# Designing a minibinder against a Pseudomonas PepSY domain

This site on a PepSY domain-containing protein from Pseudomonas poses a mixed chemical problem. An exposed strand offers backbone groups that need hydrogen-bond partners, while its methionine, phenylalanine and valine side chains lie close to polar and charged residues. A binder has to cover the greasy parts without stranding the polar ones.

Target sequence: MKNTLLILASTLLLGAAAHAQAACDATLVKDLIGKKFDAATEKDAKARAGADIVRSTLPGGMFVTKDGANINRLSIMVDEEGKIKSITCN

Starting minibinder: SPDEEYIDKKDLIEIFKALKGALGLSLKDIEKKVDEFFKILHKKYGATISLDDFVASIFRFINQ

Predicted complex (target, then binder):
Amino acid sequence: MKNTLLILASTLLLGAAAHAQAACDATLVKDLIGKKFDAATEKDAKARAGADIVRSTLPGGMFVTKDGANINRLSIMVDEEGKIKSITCN
Amino acid sequence: SPDEEYIDKKDLIEIFKALKGALGLSLKDIEKKVDEFFKILHKKYGATISLDDFVASIFRFINQ
Repeated sequence: MKNTLLILASTLLLGAAAHAQAACDATLVKDLIGKKFDAATEKDAKARAGADIVRSTLPGGMFVTKDGANINRLSIMVDEEGKIKSITCN
Repeated sequence: SPDEEYIDKKDLIEIFKALKGALGLSLKDIEKKVDEFFKILHKKYGATISLDDFVASIFRFINQ
């Protein structure tokens, strides 16, 4: 009886954790900073960071949106030499 | 996307030129101020800022 309740409670907690959508995590792709930006690197960064959307910018610019930041969007800032300057989830 | 705009250095230079009298800036100094402004925004907001925060940030930067 007691062990069955503990197993069911544990399964429910694990199920809830499994349903949590992964927010984008840019720390998982910080090794890409300083590397040359290309389409393959963009796809790799999106997949590894767990992002739904990926986009890139040049330095000296930014996106202005009505709704602001999106925690599921990976934003890659590329310098004028074609290297990844920063990676953020917004 | 119709709900977002990309703003670059050229776009902001035109905005600051329109405001140069209120800013007390020469044309030479406008590029420098745009660079400073973008550094501040990138550090605080990253690559994305809401329109409301963008406008507020311009006002704070102008009025200090």

All structures and binding outcomes here come from computation, not from experiment.

The binder's two short strands form backbone hydrogen bonds along target Met62 to Thr65, and its second helix covers target Gly60 to Met62. Of the residues named below, those numbered up to 54 are the binder's and those from 55 upward are the target's. Each candidate is compared with the baseline, the best design so far, and replacements carry forward only where stated.

## 1. G46S and T48H

Gly46 only grazes the target, while Thr48 hydrogen-bonds to Arg55 and the Asn90 backbone. With both replaced, predicted affinity is essentially unchanged. Ser46 bonds to Ser86, and His48 to Thr65 and Arg73, suggesting an even trade of polar contacts.

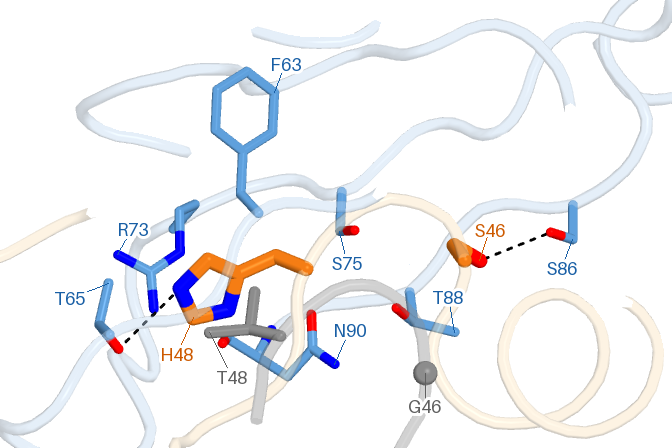
G46S and T48H near target Thr65, Arg73 and Ser86, with old side chains gray, new ones orange and target residues blue. Here and below, any dashes link polar atoms that lie close in one sampled model; some don't hold up in repeat predictions, and the text doesn't count them.

## 2. Y45S

Tyr45, in the second helix, hydrogen-bonds to target Asn90 through its backbone. Serine is predicted to impair binding severely, and the binder can no longer be placed reliably. Serine has the same backbone groups, so the ring may be supporting the local structure.

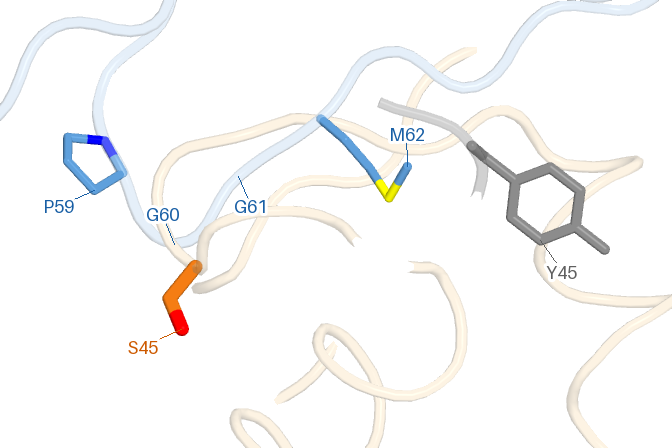
Y45S overlaid on the baseline pose, beside target Pro59 to Met62.

## 3. E5V

Glu5, in the first strand, pairs its backbone with that of target Val64. The modelled interaction is about as strong with valine. The pairing, which needs no particular side chain, persists, and binder Thr48 picks up contacts with Thr65 and Gly68.

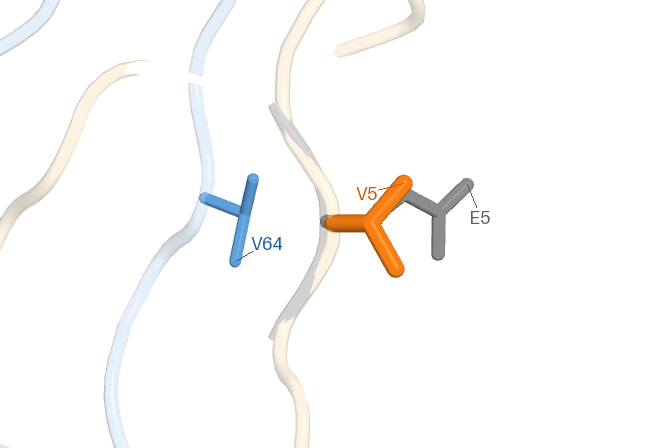
E5V beside target Val64.

## 4. L12M

Leu12, in the first helix, has no lasting contact with the target. Predicted affinity holds level with methionine. The new side chain also stays off the interface, and probably fills a similar hydrophobic role.

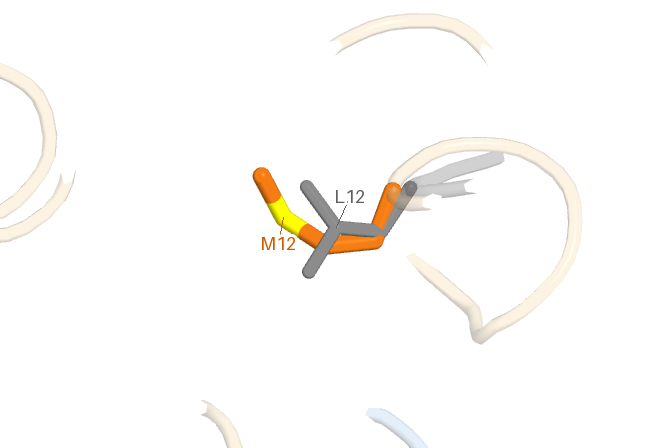
L12M, with no target residue near enough to show.

## 5. Y6H and A47L

Tyr6 lies against target Thr57 and Gly61 to Phe63, while the loop residue Ala47 only pairs its backbone with Phe63. Together the replacements are predicted to improve binding, and both enter the baseline.

Leu47 keeps the pairing and reaches Thr57, Ser75, Ile76 and Met77, plausibly burying surface that alanine leaves open. His6 stays against Phe63 and hydrogen-bonds to Thr57. Either or both could account for the gain.

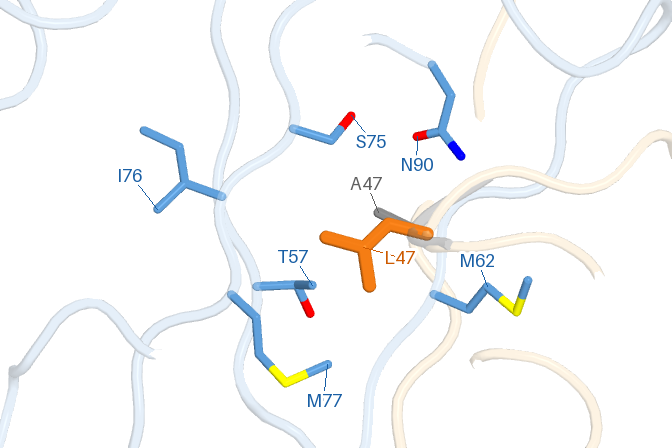
A47L among target Thr57, Ser75, Ile76 and Met77.

## 6. H6F and L47I

His6 bonds to target Thr57, and Leu47 covers Thr57 and Ser75 to Met77. With these replacements, the modelled interaction gets weaker. Phe6 cannot form the side-chain hydrogen bond, and Ile47, branched nearer its backbone, touches Phe63 but misses Ile76. Either loss may matter.

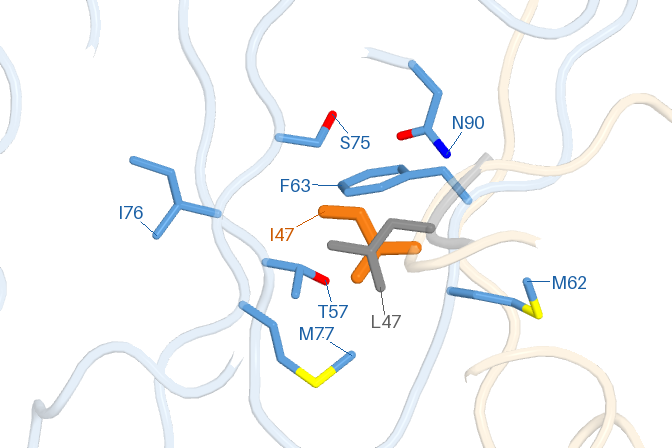
L47I with target Thr57, Phe63, Ile76 and Met77.

## 7. I7T and L51P

Ile7 pairs its backbone with target Met62; Leu51, in the third helix, does so with Thr65 and touches Val64. Predicted affinity barely moves. Thr7 keeps its pairing and rests on Met62. Pro51, lacking an amide hydrogen, loses the Thr65 bond but touches Val64 and Lys66, so added packing may compensate.

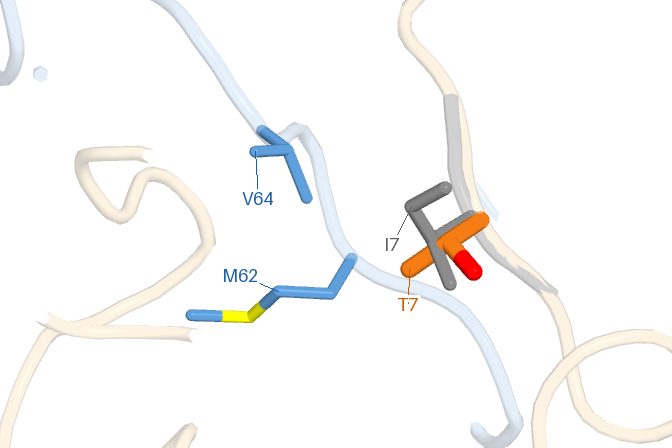
I7T beside target Met62 and Val64.

## 8. K9R

Lys9, in the first helix, shares a backbone hydrogen bond with target Gly60. Arginine is predicted to stabilize the complex and joins the baseline. The bond and the positive charge remain, and binder His6 now also packs against Thr57. The benefit may come from a small shift in fit.

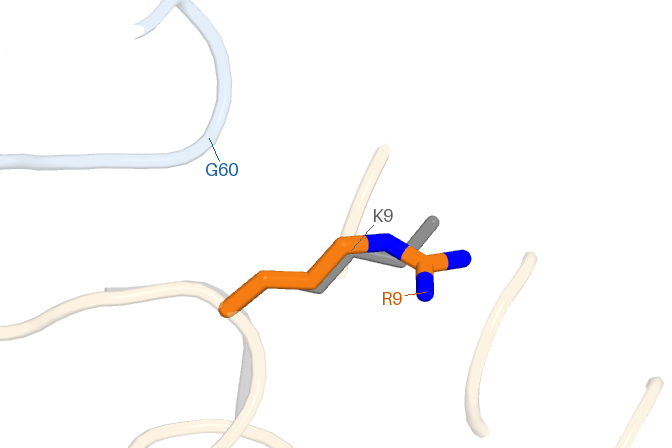
K9R next to target Gly60.

## 9. L27D

Leu27 sits in the second helix, off the interface. Predicted affinity falls with aspartate. Asp27 makes no regular target contact either, but binder His6 loses its packing on Thr57. A charged residue with low helix propensity may unsettle the binder's fold.

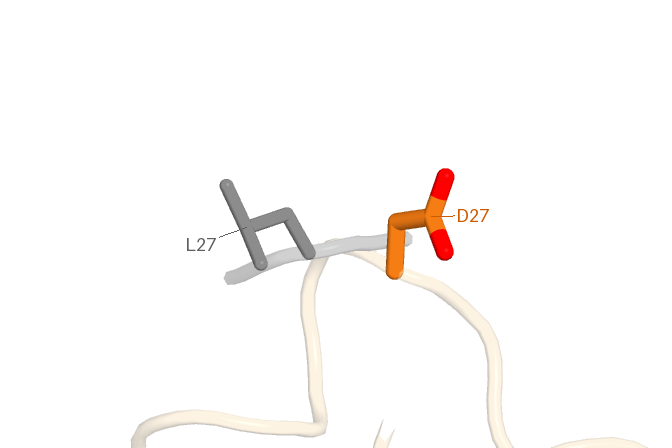
L27D, with no target residue close enough to appear.

## 10. E5V

Glu5 still pairs with target Val64, now in a baseline carrying His6, Arg9 and Leu47. This time predicted affinity rises, and Val5 is kept. The pairing is unchanged, while binder Glu4 loses its salt bridge to Arg73. Valine suits strands, but its neutral result in candidate 3 suggests a dependence on context that the contacts do not explain.

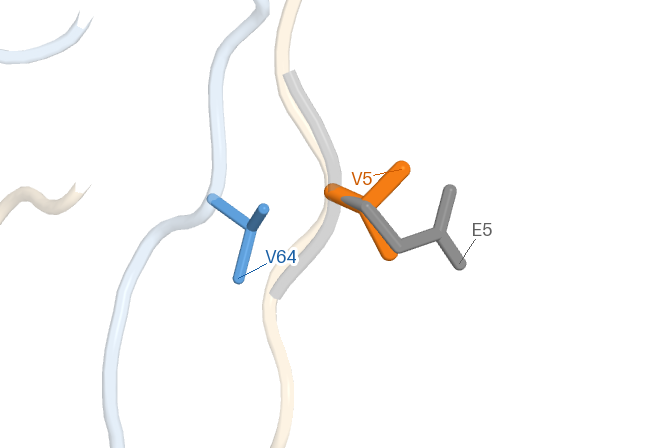
E5V alongside target Val64.

## 11. I49D

Ile49, in the second strand, rests on target Met62 and Val64 and pairs its backbone with Phe63 and Thr65. Aspartate is predicted to destabilize the complex greatly, leaving no dependable binding geometry. Burying a carboxylate against those nonpolar side chains is probably too costly.

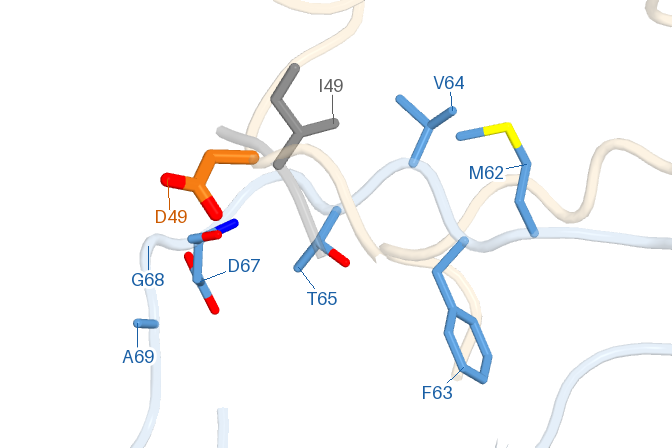
I49D near target Met62 to Thr65.

## 12. L47A

Leu47 contacts target Thr57, Ser75, Ile76 and Met77. On returning to alanine, predicted affinity is much lower. The backbone bond to Phe63 survives, but the side-chain contacts vanish. This single replacement shows that leucine matters in the baseline, most likely by filling that patch.

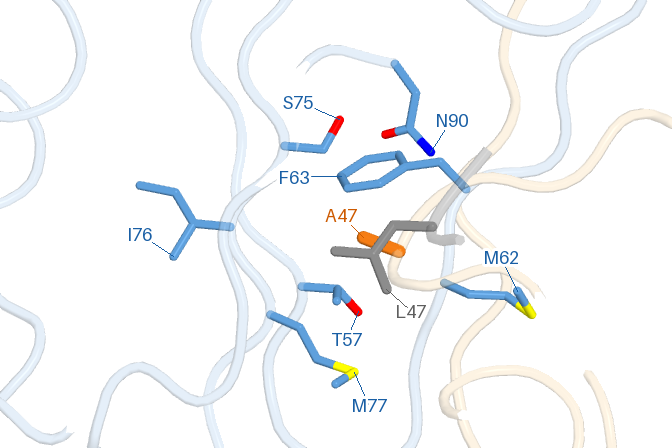
L47A facing target Thr57, Ser75, Ile76 and Met77.

## 13. L47A and S50F

Leu47 fills the same patch, and Ser50, in the second strand, touches target Asp67. The modelled interaction gets far weaker with this pair. Phe50 reaches Lys66 and Gly68, but apparently cannot make up for the missing leucine. Binder Asp3 also approaches the like-charged Asp67.

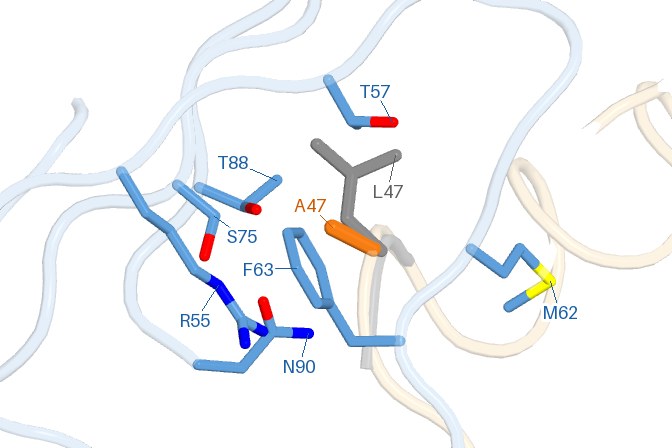
L47A with target Thr57, Phe63 and Ser75.

## 14. I49F and S50L

Ile49 spans target Met62 and Val64, with Ser50 against Asp67. Predicted affinity falls sharply when both are replaced. Leu50 adds Gly68, but Phe49 loses Val64, and binder Arg9 loses its bond to Gly60. The ring may fit poorly, though its effect cannot be separated from that of Leu50.

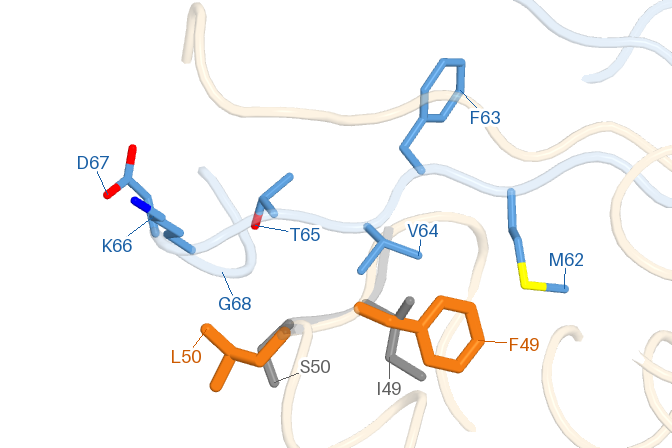
I49F and S50L along target Met62 to Gly68.

## 15. F54W

Phe54, in the third helix, touches target Val64. Tryptophan leaves predicted binding about where it was. The larger ring reaches Met62 as well, so there seems to be room here, but little to gain from filling it.

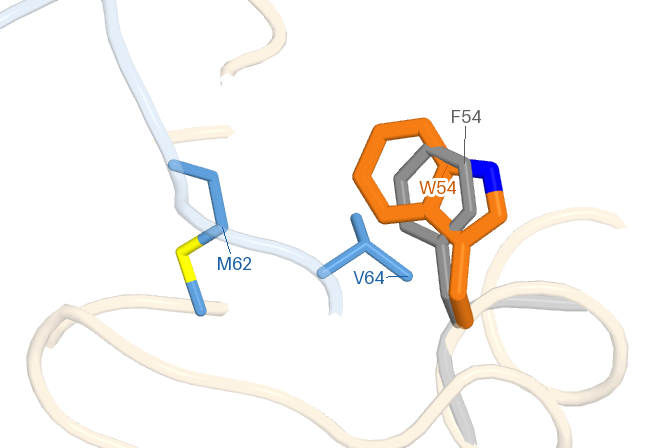
F54W beside target Met62 and Val64.

## 16. H42M

His42, in the second helix, contacts target Pro59 and Met77 and hydrogen-bonds to the Gly61 backbone. Methionine is predicted to impair binding heavily. It merely brushes the target and cannot reproduce that bond, suggesting that both histidine's shape and its polarity matter.

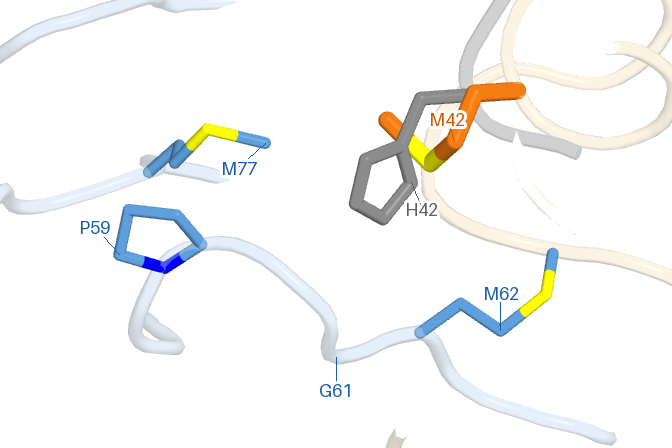
H42M near target Pro59, Gly61, Met62 and Met77.

## 17. I49Y

Ile49 lies across target Met62 and Val64. With tyrosine, predicted affinity is far lower. Strand pairing persists, but Tyr49 misses Val64, binder Arg9 loses its Gly60 bond, and binder Phe38 shifts off Gly61 and Met62. The resemblance to candidate 14 suggests that a ring here displaces other parts of the interface.

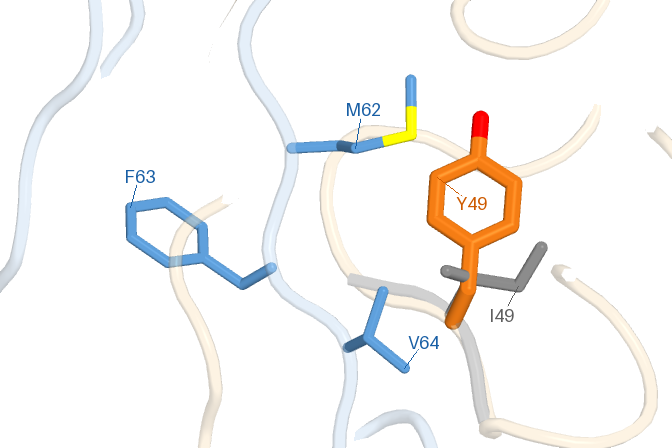
I49Y beside target Met62, Phe63 and Val64.

## 18. Y45F and L51V

Tyr45 bonds through its backbone to target Asn90, while Leu51 touches Val64 and pairs with Thr65. The complex is predicted to be about equally stable after both replacements. All these contacts remain. Taken with Y45S, this suggests that position 45 needs the ring's bulk more than the hydroxyl.

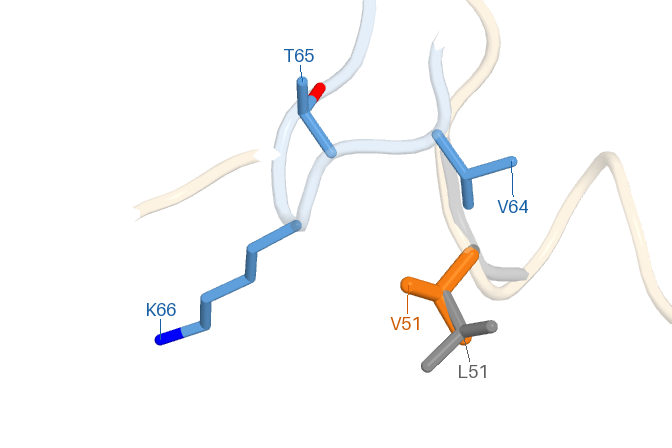
L51V near target Val64, Thr65 and Lys66.

## 19. F38I and L47F

Phe38, in the second helix, covers target Gly60 to Met62, and Leu47 sits against Thr57 and Ser75 to Met77. The modelled interaction becomes much weaker with the two replacements. Ile38 retains only Gly60, while Phe47 trades Thr57 and Ile76 for Ser86 and Thr88. Too little bulk at 38, too much at 47, or both could be responsible.

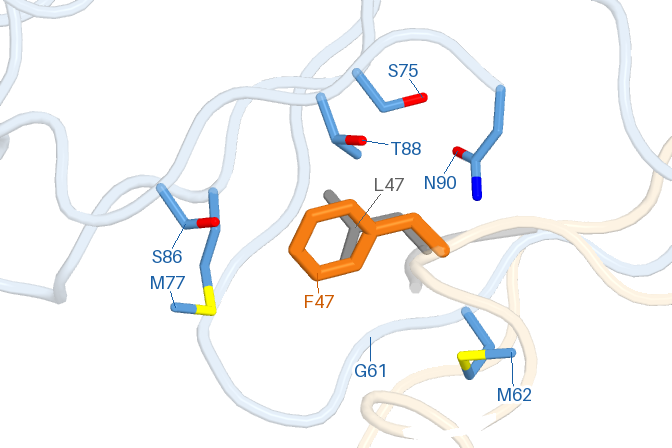
L47F among target Ser75, Met77, Ser86 and Thr88.

## The resulting design

The best design is candidate 10, which carries E5V, Y6H, K9R and A47L. Its predicted affinity is far higher than that of the starting binder, and its interface is modelled with confidence.

Final sequence: SPDEVHIDRKDLIEIFKALKGALGLSLKDIEKKVDEFFKILHKKYGLTISLDDFVASIFRFINQ

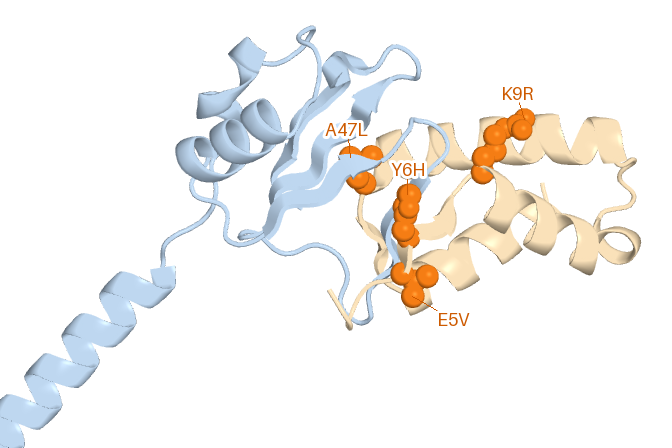
The final complex, with the target pale blue, the binder pale orange and the side chains changed from the start as orange spheres.

## What this target wants from a binder

The predictions favor backbone pairing along target Met62 to Thr65, supplied by binder positions 5, 7, 47 and 49, together with closely fitted aliphatic side chains. Leucine at 47 covers the patch around target Ile76 and Met77, and isoleucine at 49 spans Met62 and Val64.

Around target Gly60 and Gly61, they favor a hydrogen-bonding histidine at 42 and arginine over lysine at 9. Position 45 accepts tyrosine or phenylalanine, and valine at 5 helps in the later baseline. His6 and Phe38 are reasonable to retain, although neither is tested alone. Positions 7, 51 and 54 tolerate the replacements tried.

The predictions disfavor aspartate or an aromatic ring at 49, small side chains at 45 or 47, methionine at 42, and aspartate at 27, even though that position lies off the interface. Overall, they reward side chains that fit their patch more than added bulk or extra contacts.